Q: The target is a type II toxin-antitoxin system RelE/ParE family toxin from Thermoleophilia.

Target sequence: MANDEPRAAMVAGPDGREVVLLARIRKDKIARDHPELVDRLDAVIETVAKPDHFEPDALPARTRFYRRNVGPSRWLMVVVSYEQQPTRIITALANRKDPKRWKP

Starting minibinder: SEEEEEKNEKLVAELVKEIKEEAKKAKEGDREAAVERIAEKIREKYVEKKIPAKALFRVREILKGEIDERLLDDALDEAKEILYKEEEEEEEQ

Folding the sequences together gives this model.
Amino acid sequence: MANDEPRAAMVAGPDGREVVLLARIRKDKIARDHPELVDRLDAVIETVAKPDHFEPDALPARTRFYRRNVGPSRWLMVVVSYEQQPTRIITALANRKDPKRWKP
Amino acid sequence: SEEEEEKNEKLVAELVKEIKEEAKKAKEGDREAAVERIAEKIREKYVEKKIPAKALFRVREILKGEIDERLLDDALDEAKEILYKEEEEEEEQ
């Protein structure tokens, strides 16, 4: 029985694949390490659904999804992993650094 | 707890002082190197001294207007990237 962990959210990415936010990731990663995003979970979800940019992460089977100017910083980055089922958000952070492959 | 809050206040004060020192060196040298040095100071406090993420927001607020805000924000962004890579490597163990 895979996929029995509670889910805080589900969203389809740009390619139509379902991506989940597990409740433990929301609580134990995002709220703990990135408290400025606790009240912006809709923006985290929309970054996967409608990114302004996405690119491969340095670690395999992961994609960085970016959305610009949705707060609290210039970029909101959401990392999705395809390594395990269900495909899932593993972290989110806000920063000012342009994505590595971003072409303005 | 009161003991934990006192520890965190000391760590905030220490980090504020260290960042100010690095920001002064940045005015005389390579800005990119200063960003990396400040990011490393932040990483050390977070990983080794267990400063909570909320306390890092306090560090930023204390330093607002005291040093080059772009330098500080660049360093905080770099620290976030370093921490992301370190944590993900641990989880893959």
């Amino acid at each position: 029985m895979a996929n029995d962990e509670p889910r805080a959210a589900m969203v389809a990415g740009p390619d139509g694949r379902e991506v989940v936010l597990l409740a433990r990731i929301r609580k134990d990663k995002i709220a703990r390490d990135h408290p400025e995003l606790v009240d912006r979970l809709d923006a985290v979800i929309e970054t996967v659904a409608k990114p302004d940019h996405f690119e491969p992460d340095a670690l395999p089977a992961r994609t960085r999804f970016y959305r610009r100017n949705v707060g609290p910083s210039r970029w909101l980055m959401v990392v999705v992993s395809y390594e395990q089922q269900p495909t899932r958000i593993i972290t989110a952070l806000a920063n000012r650094k342009d994505p590595k492959r971003w072409k303005p | 707890s009161e003991e934990e809050e006192e520890k965190n206040e000391k760590l905030v004060a220490e980090l504020v002082k260290e960042i100010k020192e690095e920001a002064k060196k940045a005015k005389e040298g390579d800005r990119e190197a200063a960003v990396e040095r400040i990011a490393e100071k932040i990483r050390e406090k977070y990983v080794e001294k267990k400063i909570p993420a909320k306390a890092l927001f306090r560090v930023r607020e204390i330093l607002k207007g005291e040093i080059d805000e772009r330098l500080l924000d660049d360093a905080l962004d770099e620290a976030k990237e370093i921490l992301y890579k370190e944590e993900e490597e641990e989880e893959e163990q």

A: Every structure and binding effect discussed here is computed, and none is measured.

Q: Should I expect Asp77Asn in the binder to leave binding intact, or change it?

A: Change it for the worse, by prediction. The mutation removes a negative charge from the binder's fourth helix while keeping a similar shape. Neither this mutant nor the starting design is placed reliably on the target, so contacts cannot explain the loss. The starting design is the running best.

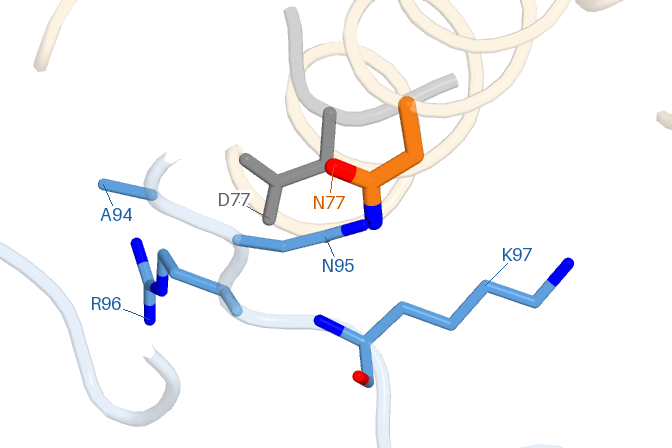
Asp77Asn with target Ala94, Asn95, Arg96 and Lys97; in close-ups the old side chain is gray, the new one orange and target residues blue. The close-ups each come from a single predicted structure, whose polar contacts are dashed; the text counts only contacts that most of the models share.

Q: Does Phe57Ala/Glu78Lys weaken or strengthen the binder's grip?

A: The modelled grip weakens, so the pair is dropped. The third helix loses an aromatic ring and the fourth has a charge reversed. With the placement still uncertain, neither mutation can be singled out.

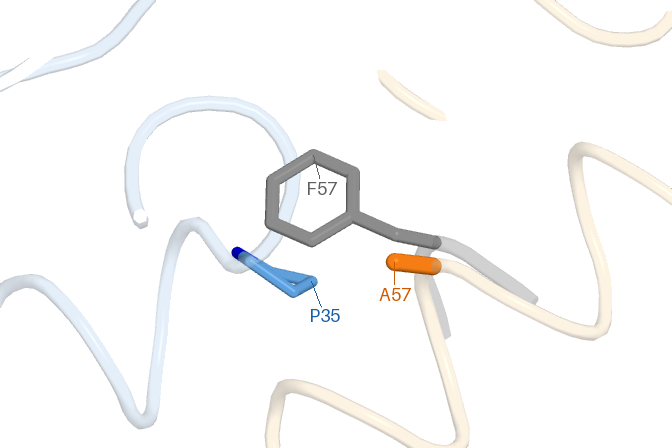
Phe57Ala with target Pro35, the old binder laid onto the new pose.

Q: Does Glu88Arg/Glu92Arg favour binding or disfavour it?

A: Neither, the predictions suggest. Two acids near the end of the fourth helix become basic, a substantial shift in charge, yet no dependable binding arrangement emerges. The starting design stays.

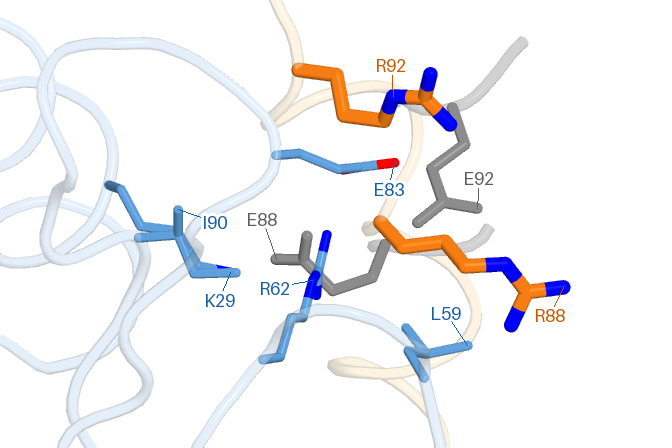
Glu88Arg/Glu92Arg with target Lys29, Leu59, Arg62, Glu83 and Ile90.

Q: Is Arg70Tyr predicted to strengthen or weaken binding?

A: Neither; predicted binding stays about the same. An aromatic side chain replaces a positive one early in the fourth helix, with no trustworthy contacts before or after. It is not kept.

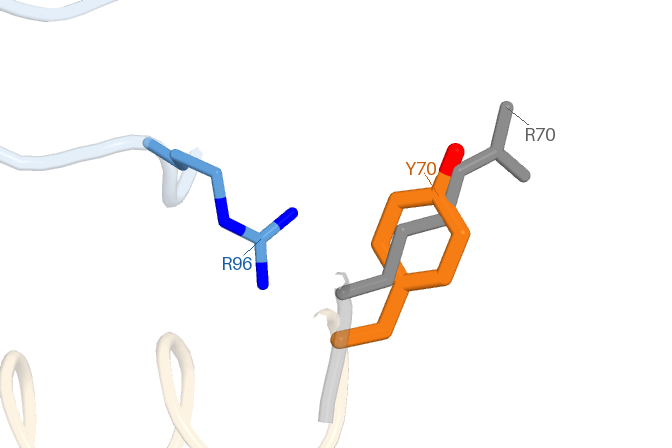
Arg70Tyr with target Arg96.

Q: What does Lys80Glu/Glu92Lys do to affinity?

A: It reduces predicted affinity and is discarded. These opposite swaps in the fourth helix preserve net charge, so where the charges sit may matter, although the pose is too uncertain to show how.

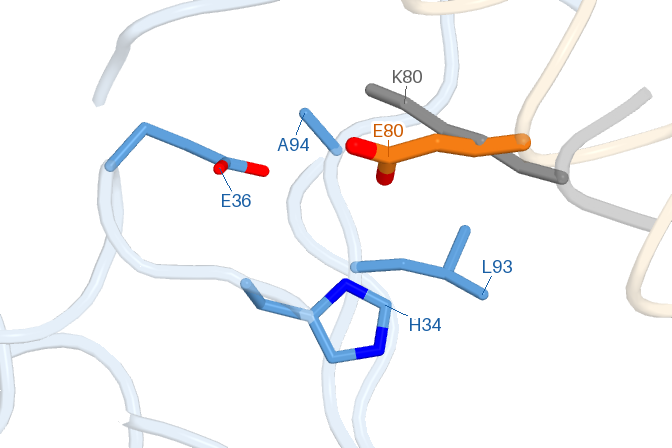
Lys80Glu with target His34, Glu36, Leu93 and Ala94.

Q: Should I expect Glu81Gln to change binding?

A: Yes, the prediction is worse, and the glutamate stays. Glutamine keeps the reach of this fourth-helix side chain but loses its charge. There are no reliable contacts to supply a reason.

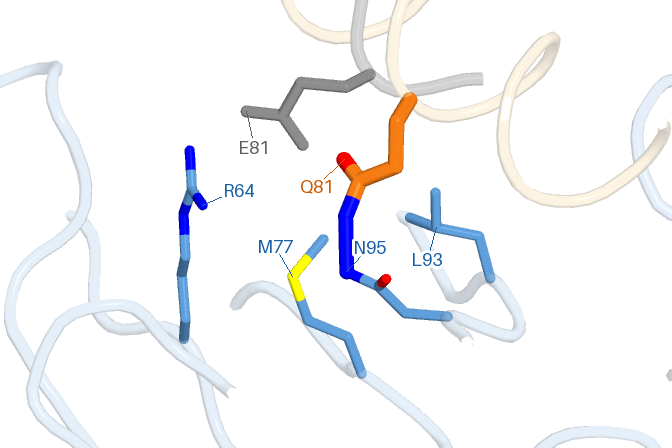
Glu81Gln with target Arg64, Met77, Leu93 and Asn95.

Q: Does Glu88Leu tighten or loosen the grip?

A: Neither; the computed grip is essentially unchanged. A hydrophobic side chain in place of this acid leaves the binder's position unresolved, and it is not adopted.

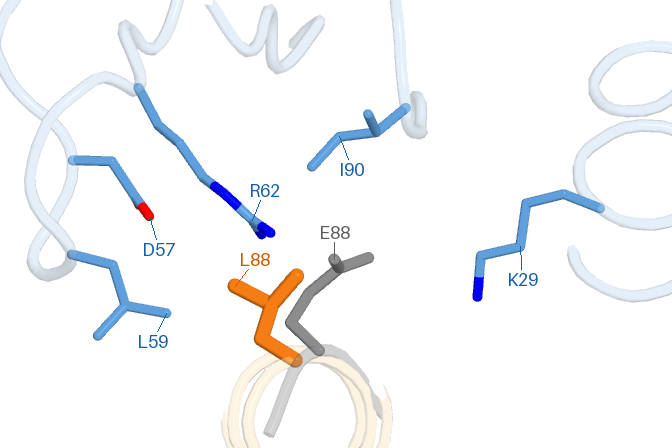
Glu88Leu with target Lys29, Asp57, Leu59, Arg62 and Ile90.

Q: Is binding favoured or disfavoured by Ala53Phe?

A: Disfavoured, in the prediction, so alanine stays. A bulky ring replaces a methyl group in the third helix. Crowding is conceivable, but neither structure is certain enough to show it.

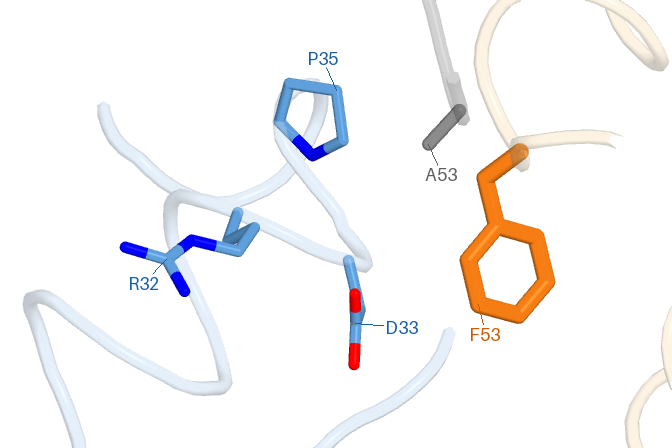
Ala53Phe with target Arg32, Asp33 and Pro35.

Q: Is the Glu81Trp mutant predicted to bind more strongly or more weakly?

A: Neither; it comes out about level and is set aside. Tryptophan also removes the charge, so charge alone seems not to explain the glutamine result. The pose remains unsettled.

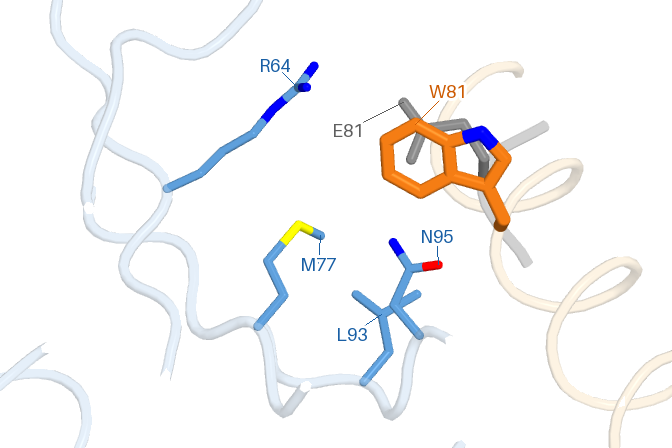
Glu81Trp with target Arg64, Met77, Leu93 and Asn95.

Q: How does Glu87Lys affect affinity?

A: It leaves predicted affinity about where it was. This charge reversal in the fourth helix produces no credible placement, so it says little about what the position needs. The starting design remains the running best.

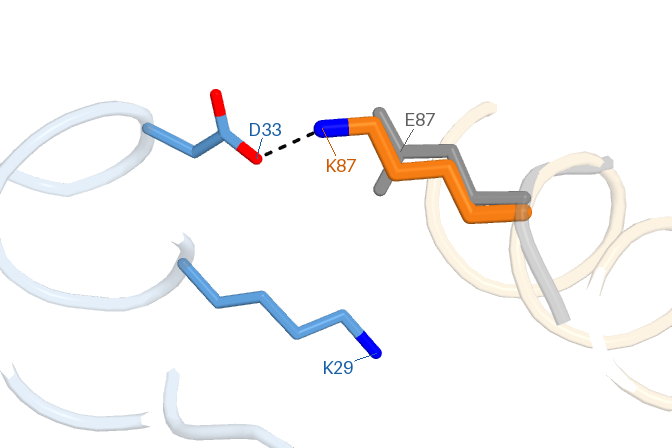
Glu87Lys with target Lys29 and Asp33.

Q: Should I expect Val35Ile/Asp77Ala to leave binding intact, or change it?

A: Change it greatly for the better, by prediction, and this mutant becomes the running best. The binder now takes a well-defined position. Its Ile35, in the second helix, rests against target Arg96, while its Ala77 lies against target Ala94, Asn95 and Arg96, where a strand runs into a loop.

Isoleucine's extra carbon may help it reach the arginine's hydrocarbon stem. Alanine favours helices and may allow a close approach without burying a polar group, which would fit asparagine's poor showing there. The mutations arrive together, though, so neither can take the credit alone.

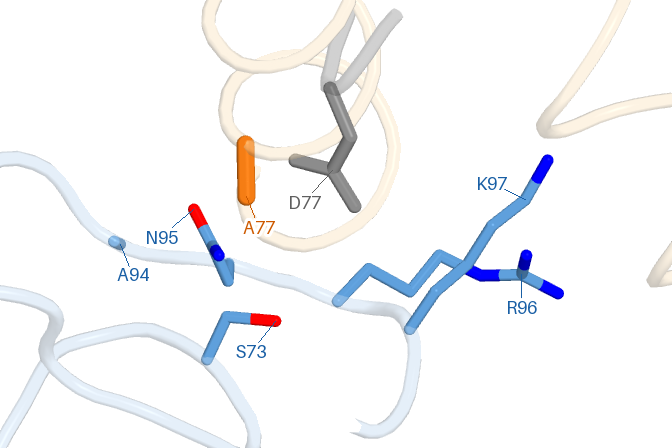
Asp77Ala with target Ser73, Ala94, Asn95, Arg96 and Lys97.

Q: Does Ala53Met/Glu87Asp weaken or strengthen the grip?

A: It weakens the predicted grip and is not kept. Binder Met53 sits against target Asp33, as the alanine does. Binder Glu87 only grazes target Lys29, and the shorter aspartate has no consistent contact with the target. Lost reach or added bulk could be responsible.

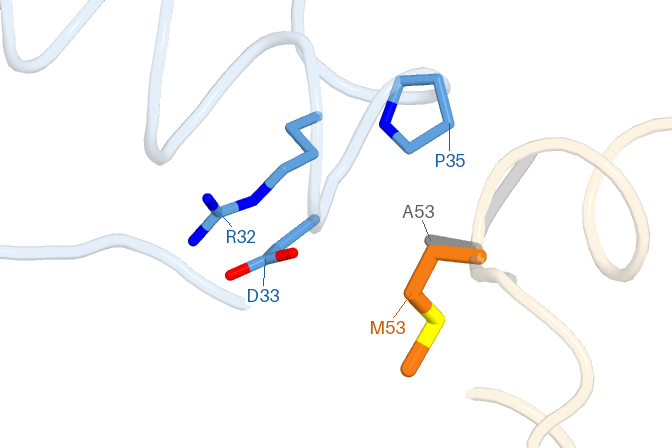
Ala53Met with target Arg32, Asp33 and Pro35.

Q: Does Ala53Thr favour binding or disfavour it?

A: It strongly disfavours predicted binding, so Ala53 stays. The alanine nestles against target Asp33, whereas with threonine the binder loses its defined pose. Threonine branches right beside the backbone and suits helices less well. Together with the phenylalanine and methionine mutants, this suggests a tight spot best served by a small side chain.

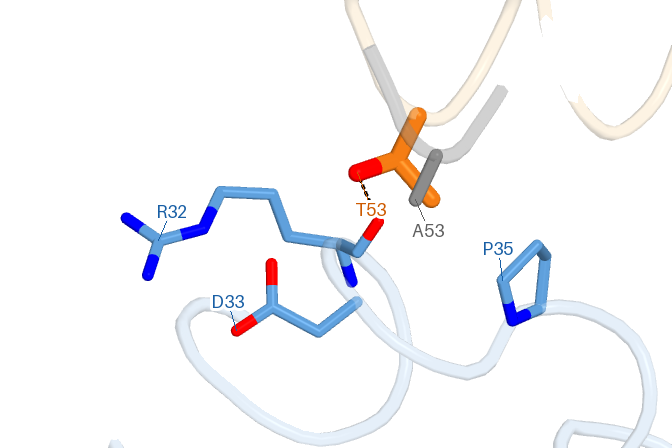
Ala53Thr with target Arg32, Asp33 and Pro35.

Q: Is Glu32Gly/Asp74Tyr predicted to strengthen or weaken binding?

A: It is predicted to weaken it greatly, and is dropped. In the running best, Glu32 in the second helix forms a salt bridge with target Arg96, while Asp74 in the fourth lies against that arginine and hydrogen-bonds to target Ser73. The mutant has no reliable pose. Stripping both acids from around the arginine is a plausible cause, though glycine may also loosen the helix, and the two mutations cannot be separated.

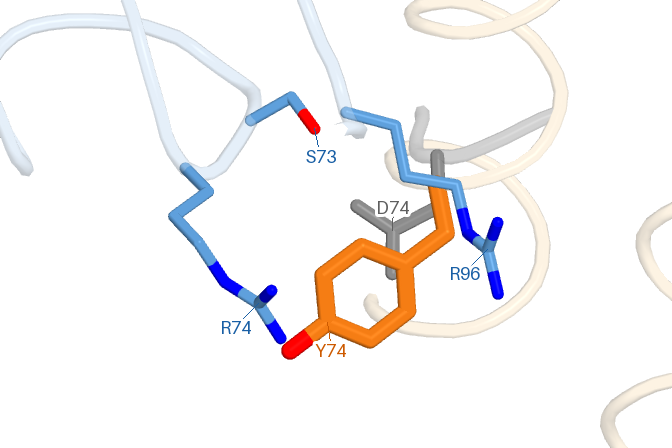
Asp74Tyr with target Ser73, Arg74 and Arg96, the mutant laid onto the earlier design's pose.

Q: What does Phe57Leu do to affinity?

A: It raises predicted affinity, and joins Ile35 and Ala77 in the running best. Like the phenylalanine, binder Leu57 leans on Pro35 and Glu36 in a target helix, and binder Ala53 now reaches that proline too. The smaller side chain probably keeps the hydrophobic contact while letting the third helix settle more snugly.

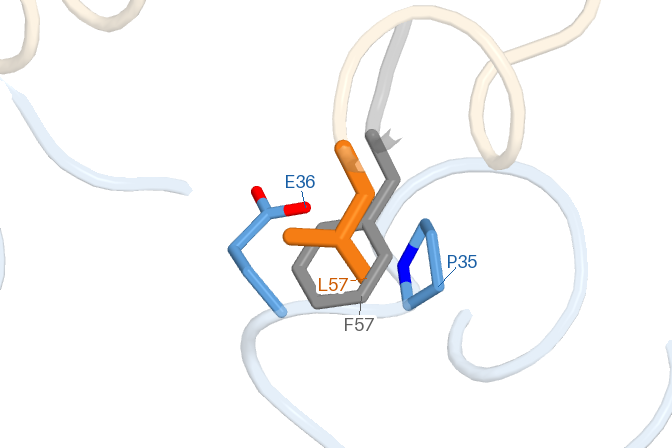
Phe57Leu with target Pro35 and Glu36.

Q: Should I expect Ile35Trp/Glu81His to alter binding?

A: Yes, the prediction is far worse, and neither mutation is kept. Binder Trp35 still meets target Arg96. However, binder Glu81 lies against target Asn95 and hydrogen-bonds to the backbone of Arg96, whereas histidine merely brushes target Leu93 and Asn95.

The whole binder shifts. Its Ala53 leaves target Asp33 and Pro35, and its Leu57 trades target Glu36 for Val38. Its Arg60 gains a salt bridge with target Asp39 but comes close to the like-charged target Arg40. Tryptophan's bulk, the lost hydrogen bond or both may drive the move.

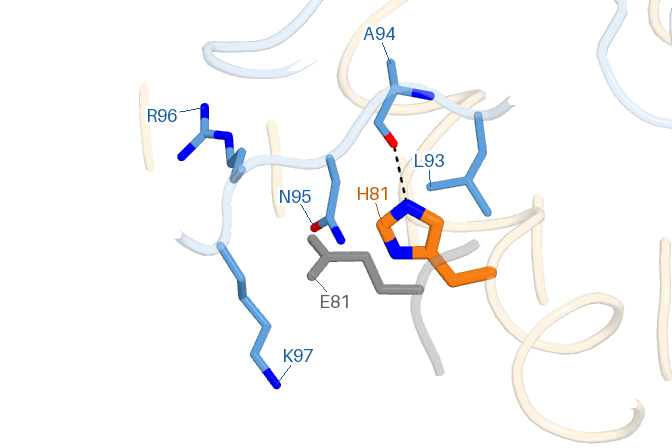
Glu81His with target Leu93, Ala94, Asn95, Arg96 and Lys97.

Q: Does Tyr84Val tighten or loosen the grip?

A: It loosens the modelled grip sharply and is discarded. Binder Tyr84, in the fourth helix, covers Met77, Val79, Thr91 and Leu93 on the target's strands, and both touches and hydrogen-bonds to Asp57 in a target loop. With valine, the pose becomes uncertain. Valine is probably too short to cover this largely hydrophobic patch.

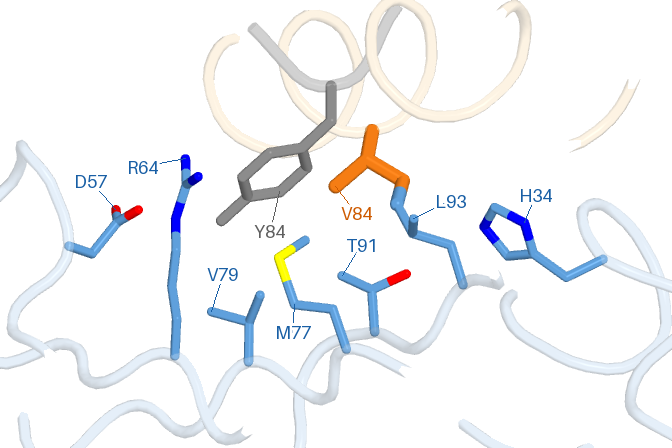
Tyr84Val with target His34, Asp57, Arg64, Met77, Val79, Thr91 and Leu93.

Q: Does Tyr84Phe favour binding or disfavour it?

A: It favours predicted binding and is carried into the running best. The ring still covers target Met77, Val79, Thr91 and Leu93. Contact with target Asp57 disappears, hydrogen bond included, while binder Glu88 gains contact with target Leu59. Set beside valine, this suggests that the ring is what matters. The hydroxyl's bond may not repay the cost of taking it out of water.

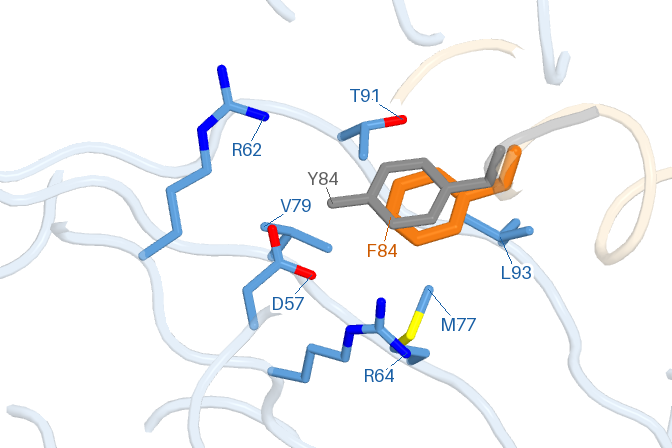
Tyr84Phe with target Asp57, Arg62, Arg64, Met77, Val79, Thr91 and Leu93.

Q: Is Lys54Ile/Glu88Gln predicted to strengthen or weaken binding?

A: Neither; predicted binding is about the same, so the running best stands. In the third helix, Ile54 makes fuller contact with target Pro35, which the lysine only skims. Binder Glu88 has a salt bridge with target Arg64 but sits near the like-charged target Asp57. Glutamine hydrogen-bonds to both and stays against target Leu59. Relieved repulsion may offset the lost salt bridge, though the pairing hides each mutation's own effect.

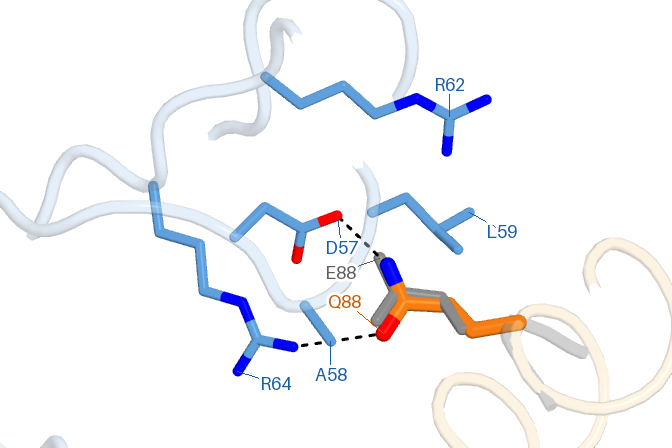
Glu88Gln with target Asp57, Ala58, Leu59, Arg62 and Arg64.

Q: Which design is best overall?

A: The one carrying Val35Ile/Phe57Leu/Asp77Ala/Tyr84Phe, which has a well-defined modelled interface and is predicted to bind far better than the start.

Final sequence: SEEEEEKNEKLVAELVKEIKEEAKKAKEGDREAAIERIAEKIREKYVEKKIPAKALLRVREILKGEIDERLLDDALAEAKEILFKEEEEEEEQ

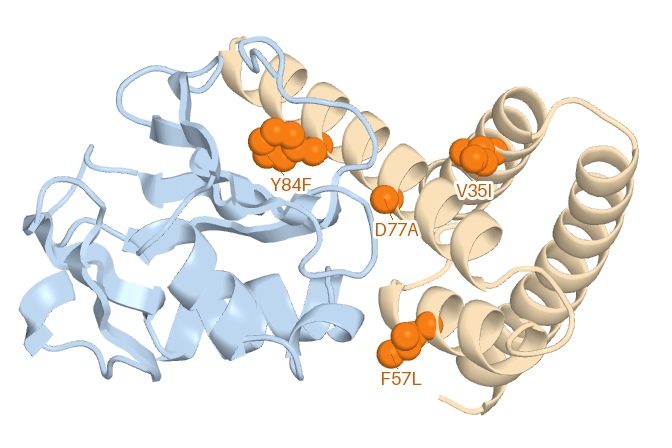
The whole final complex, with the target pale blue, the binder pale orange and side chains that differ from the start as orange spheres.

Q: What does this target want from a binder?

A: The predictions favour a long helix with an aromatic anchor, best supplied here by Phe84 over target Met77, Val79, Thr91 and Leu93. On the neighbouring helix they favour a small Ala53 against target Asp33 and Pro35, and a medium hydrophobic Leu57 against target Pro35 and Glu36. Ile35 beside target Arg96 and Ala77 against target Ala94 and Asn95 are favoured as a pair.

Acids surround the target's basic loop in the model. Binder Glu32 pairs with target Arg96, Glu78 with Arg96 and Lys97, and Glu81 hydrogen-bonds to their backbone, while binder Asp74 bonds to target Ser73. Elsewhere, binder Lys80 bonds to target His34 and the backbone of Asp33, and pairs with target Glu36. Binder Glu87, Glu88 and Glu91 pair with target Lys29, Arg64 and Arg62 respectively. Most of these polar contacts are not tested individually, and position 88 appears tolerant.

The predictions argue against larger or branched side chains at binder position 53, shrinking the ring at 84 to valine, replacing the acids at 32 and 74 together, and combining tryptophan at 35 with histidine at 81.